The target is an SRPBCC family protein from an unclassified Nitrosopumilus, and the sequence used here may be just one domain of it.

Target sequence: MTARAPPDRVWSIISNIAGLPAWAAGAKKTTYLSKKRRGVGAARLITFEDGSRVEEHVTSWKAGESYTYVATSGLPVRAYVATISIRGARRGTEITWQSFICADMKEKEFAGFLAFMGSFYDSSLGNLKGLLERPRCK

Its site combines a helical stretch from Lys108 to Ser119, strand residues such as Phe48 and Ser52, and loops carrying Leu75, Pro76 and the acidic pair Glu49 and Asp50. The binder is a nanobody, numbered sequentially along its chain.

Starting design: QVQLVESGGGLVQAGGSLRLSCAASGSIRFIFLMGWYRQAPGKQRELVAAINILDDIDYADSVKGRFTLSRDNAKNTVYLQMNSLKPEDTAVYYCNVKSFSDYWGQGTQVTVSS

Nothing here is measured: all structures and effects on binding are computed. Each step mutates the baseline, the best design so far, which begins as the starting design.

## Step 1: Ser99 and Ser101

In the binder's CDR3, Ser99 grazes target Asp50 and Phe116, and Ser101 grazes Ser52. What does S99V/S101Q do?

Prediction: The variant ranks worse and cannot be placed reliably. Either larger side chain might crowd this edge of the site.

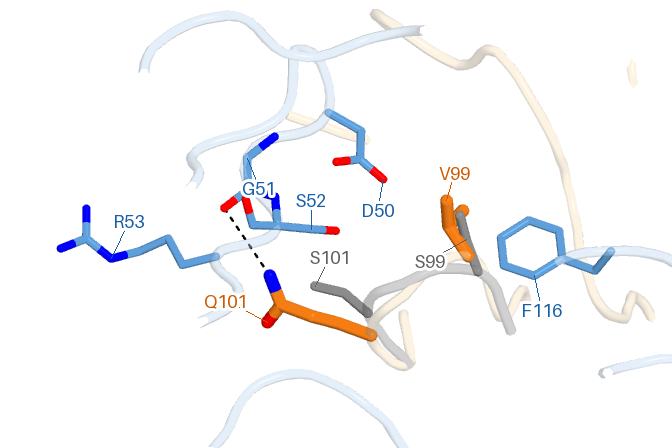
S99V/S101Q near target Asp50, Ser52 and Phe116, with old side chains gray, new ones orange and target residues blue. In every panel, a dashed line is a polar contact in that particular model; the text counts only contacts that most of the models share.

## Step 2: Phe100 and Ser101

Binder Phe100, in CDR3, nestles among target Phe48, Leu75, Phe116 and Phe120. How does F100Y/S101G fare?

Prediction: It comes out behind, with no dependable pose. A hydroxyl may be costly in this oily pocket, or glycine may loosen the loop.

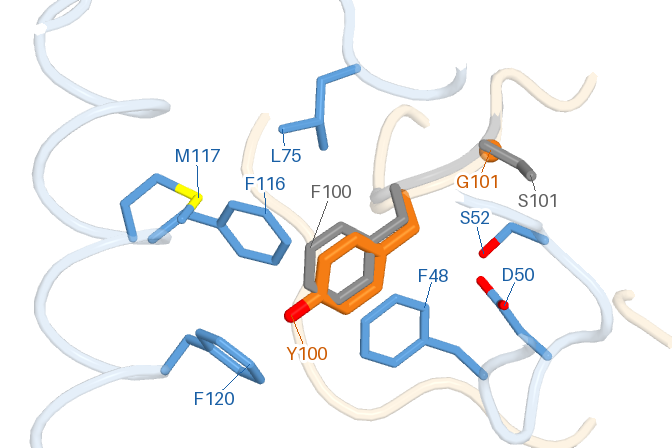
F100Y/S101G with target Phe48, Ser52, Leu75, Phe116 and Phe120.

## Step 3: Arg29 and Leu54

CDR1's Arg29 touches target Ala25 and Gly26 and forms a salt bridge with Glu49. CDR2's Leu54 rests on target Ala111 and Ala115. What follows from R29M/L54P?

Prediction: The pair ranks worse, its binding mode uncertain. Methionine cannot make the salt bridge and proline restricts the backbone, so either could be responsible.

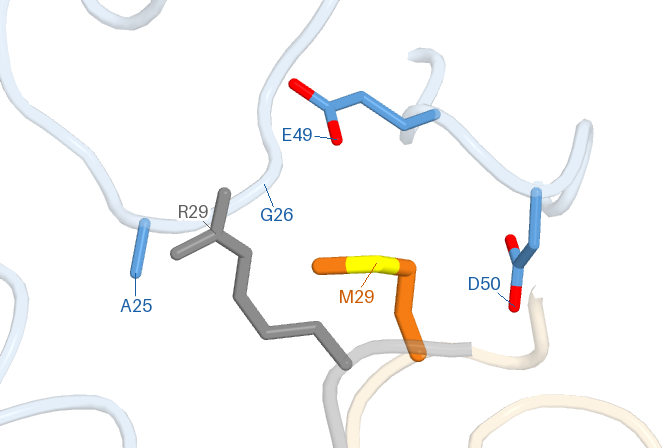
R29M beside target Ala25, Gly26 and Glu49.

## Step 4: Phe30 and Phe32

In CDR1, Phe30 contacts target Ala25, Phe116, Ser119 and Phe120, while Phe32 spans Pro76, Met105, Glu109, Gly112, Phe113 and Phe116. What about F30N/F32Y?

Prediction: The ranking hardly moves, and the baseline stays. Asn30 keeps only target Phe116, and Tyr32 keeps Gly112, Phe113 and Phe116. The lost contacts may matter little, or the mutations may offset each other.

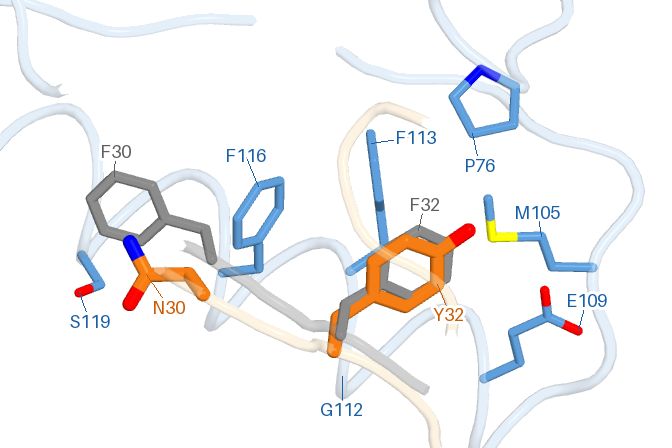
F30N/F32Y against target Gly112, Phe113, Phe116 and Ser119.

## Step 5: Phe30 and Leu33

Binder Phe30 lies by the target's Phe116 and Phe120, and Leu33, also in CDR1, leans on Glu109. How does F30Y/L33R compare?

Prediction: It ranks worse, although Tyr30 hydrogen-bonds to target Ser123 and Arg33 forms a salt bridge with Glu109. Tyr30 also loses target Phe120. The new polar pairs may not repay the cost of shedding water.

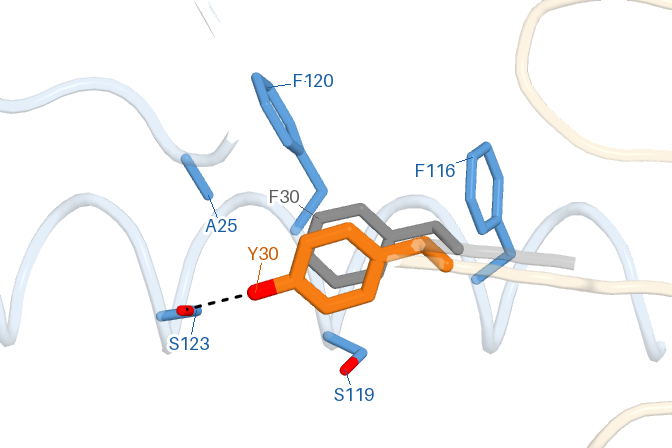
F30Y with target Ala25, Phe116, Phe120 and Ser123.

## Step 6: Phe32 and Ile53

Binder Phe32 covers the helix around target Phe113 and Phe116, and CDR2's Ile53 touches Gly112. What is the effect of F32E/I53A?

Prediction: The design falls far behind, and no trustworthy pose emerges. Glutamate would put negative charge between hydrophobic rings and the target's Glu109, while alanine would cover less of the helix.

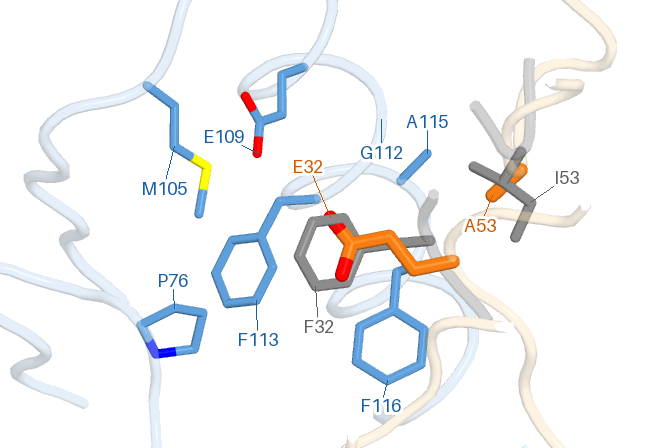
F32E/I53A near target Glu109, Gly112, Phe113 and Phe116.

## Step 7: Phe32 and Ser99

Binder Phe32 sits on the helix, and Ser99 only brushes target Asp50 and Phe116. Where does F32Y/S99T land?

Prediction: It ranks better and becomes the baseline. Tyr32 contacts target Glu109, Gly112, Phe113 and Phe116, and Thr99 hydrogen-bonds to Asp50. Binder Gln1 gains backbone hydrogen bonds with Glu49 and Asp50, though binder Tyr103 loses a bond to Asp50. A better grip on the acidic loop may explain the gain, but neither mutation is tested alone.

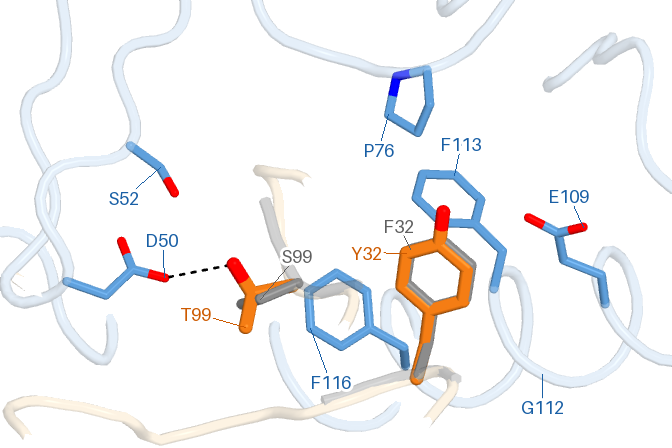
F32Y/S99T with target Asp50, Glu109, Phe113 and Phe116.

## Step 8: Tyr32 and Ile57

Binder Tyr32 lies against target Phe113 and Phe116, and the backbone of CDR2's Ile57 hydrogen-bonds to Lys108. What happens with Y32I/I57E?

Prediction: It ranks far worse, with no convincing placement. Branched isoleucine may be a poor substitute for a flat ring, though Glu57 could share the blame.

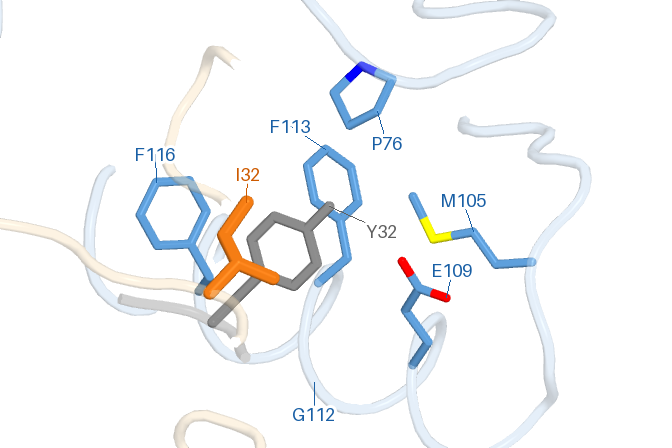
Y32I beside target Glu109, Gly112, Phe113 and Phe116.

## Step 9: Ile31

CDR1's Ile31 makes only glancing contact with target Phe116. What does I31W do?

Prediction: It comes out about level, so the baseline is kept. Trp31 hardly reaches Phe116 either, suggesting that this side chain lies mostly outside the interface.

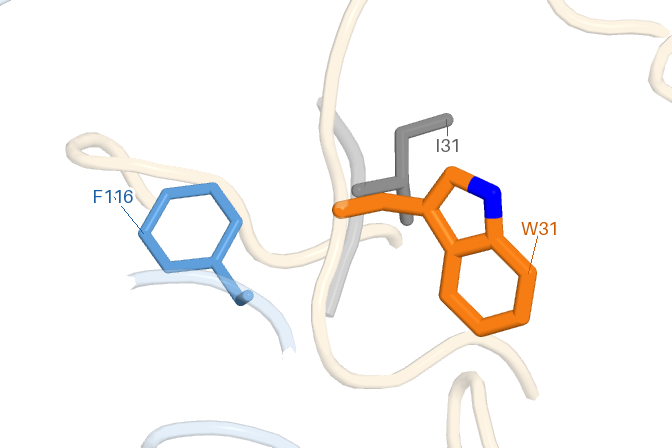
I31W near target Phe116.

## Step 10: Phe30 and Ile53

Binder Phe30 now touches target Phe116, Ser119 and Phe120, while Ile53 reaches only Gly112. How does F30L/I53F fare?

Prediction: It ranks far better and is the new baseline. Phe53 spreads over target Gly112, Ala115, Phe116 and Ser119. Leu30 shifts to Phe48 and Asp50, and binder Ser27 hydrogen-bonds to the backbone of Glu49. The mutations may cooperate, with Phe53 taking over helix surface that Phe30 vacates.

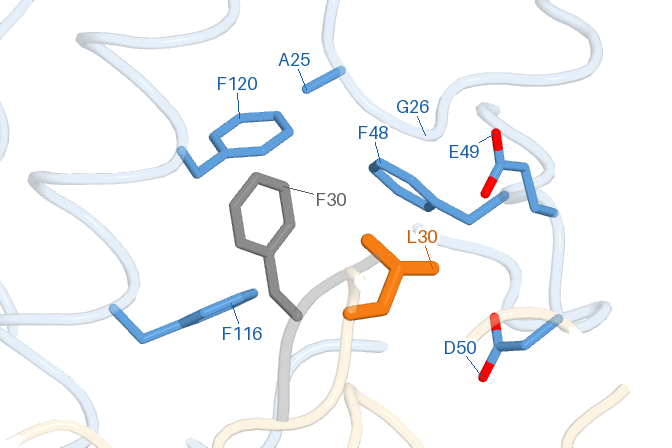
F30L among target Phe48, Asp50, Phe116 and Phe120.

## Step 11: Leu33

Binder Leu33 rests against target Glu109. How does L33N compare?

Prediction: This mutation comes out ahead and is carried forward. Asn33 scarcely touches Glu109, so no new contact explains the gain. A small polar residue may suit this charged neighbor better than leucine or the long arginine of step 5.

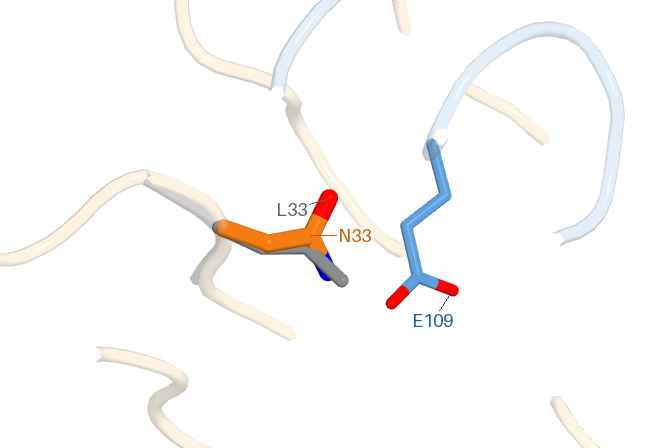
L33N next to target Glu109.

## Step 12: Phe53 and Thr99

Binder Phe53 covers the helix from target Gly112 to Ser119, and Thr99 now hydrogen-bonds to Asp50 and Ser52. What comes of F53I/T99S?

Prediction: Restoring these starting residues ranks far worse. Ile53 touches only target Gly112, Ser99 makes neither hydrogen bond, and binder Ser27 loses its bond to Glu49. Both the helix and the acidic loop seem less well held, and their shares cannot be separated.

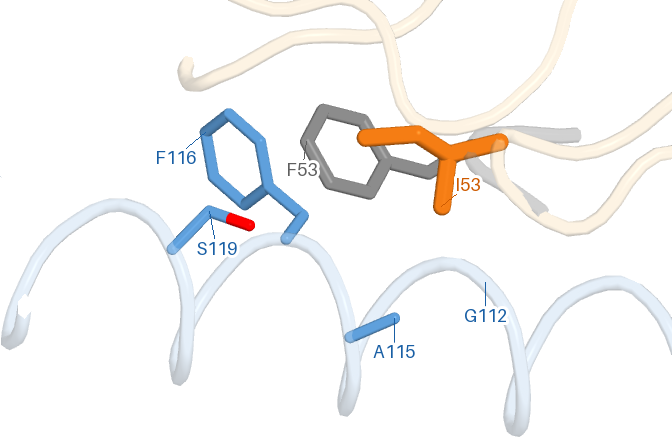
F53I with target Gly112, Ala115, Phe116 and Ser119.

## Step 13: Leu30 and Tyr32

Binder Leu30 contacts target Phe48, while Tyr32 lies on Phe113 and Phe116 and now hydrogen-bonds to Glu109. What about L30K/Y32F?

Prediction: The variant comes out far behind. Lys30 moves to target Phe116 and hydrogen-bonds to Ser119. Phe32 contacts more of the target but cannot hydrogen-bond to Glu109. Losing that bond, or placing a charge by hydrophobic surface, may explain the drop.

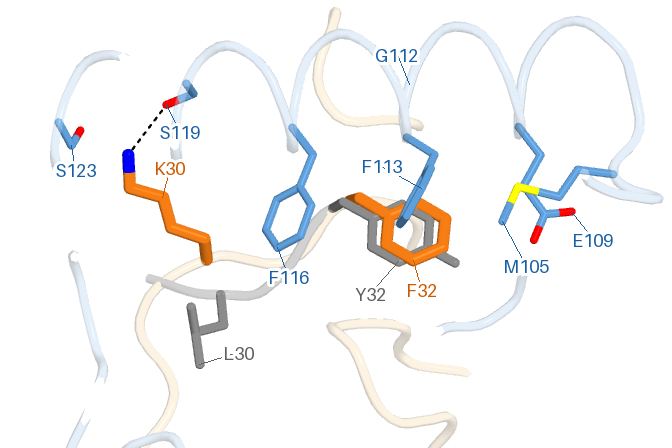
L30K/Y32F near target Glu109, Phe113, Phe116 and Ser119.

## Step 14: Arg29 and Asp58

Binder Arg29 pairs with target Glu49, and CDR2's Asp58 lies against Lys108. What does R29E/D58N do?

Prediction: It ranks far worse, and its pose is unresolved. Glu29 would probably repel the acidic loop, and Asn58 gives up a charge complementary to Lys108.

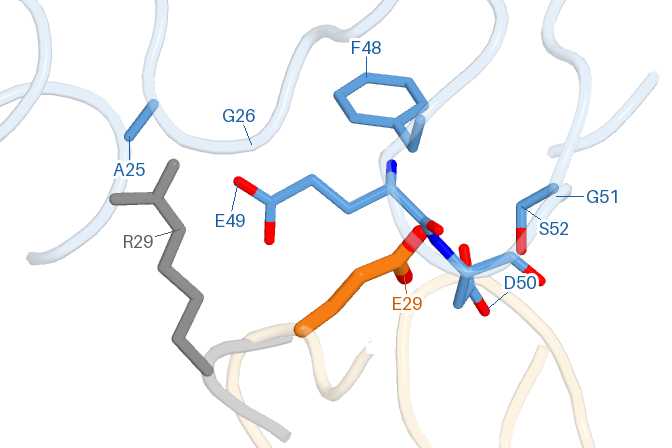
R29E, overlaid on the baseline's pose, near target Glu49 and Asp50.

## Step 15: Ile31 and Tyr103

Binder Ile31 skims target Phe116, and CDR3's Tyr103 now hydrogen-bonds to both the backbone and side chain of Asp50. How does I31W/Y103F fare?

Prediction: The pair ranks far worse. Trp31 remains peripheral, while Phe103 touches Asp50 without hydrogen bonding, and binder Gln1 and Ser27 also lose bonds to that loop. Since I31W alone is neutral on an earlier baseline, the missing hydroxyl is the likelier cause.

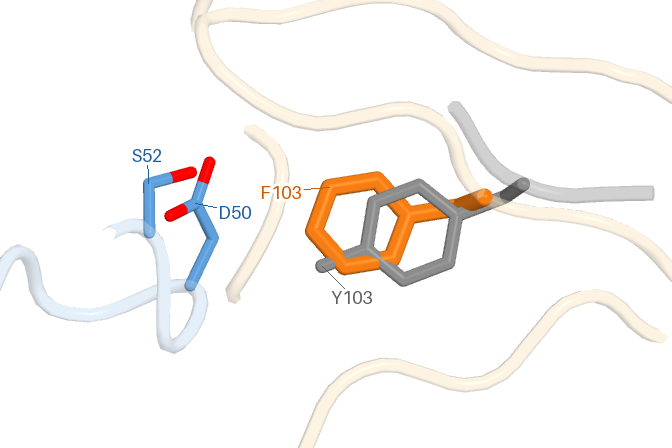
Y103F beside target Asp50 and Ser52.

## What this target wants

The best design is that of step 11. It carries F30L/F32Y/L33N/I53F/S99T, ranks far better than the start and has a confidently predicted interface.

Final design: QVQLVESGGGLVQAGGSLRLSCAASGSIRLIYNMGWYRQAPGKQRELVAAINFLDDIDYADSVKGRFTLSRDNAKNTVYLQMNSLKPEDTAVYYCNVKTFSDYWGQGTQVTVSS

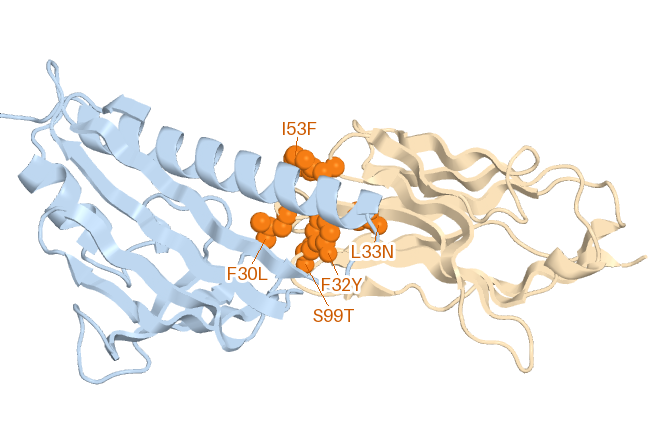
The final complex, target pale blue and binder pale orange, with side chains that differ from the start as orange spheres.

The predictions favor aromatic rings around the target's Phe116. Binder Phe53 covers the helix near Gly112 and Ala115, Tyr32 lies on Phe113 while bonding to Glu109, and Phe100 fills the pocket by Phe48 and Leu75. Nearby, they favor a compact hydrophobic leucine at binder position 30 and a small polar asparagine at 33.

At the target's Glu49 and Asp50, they favor positive charge from binder Arg29 and hydroxyls from Ser27, Thr99 and Tyr103, supported by the backbone of Gln1. Binder Asn52, Ile57 and Asp58 meet target Lys108.

Designs rank worse when they put charge at binder positions 30, 32 or 33, or remove the ring at 32 or 53, the arginine at 29 or the hydroxyl at 103. Those mutations all come in pairs, so each warning is an inference. Extra bulk at 31 brings no predicted benefit, and added contacts alone do not ensure a better rank.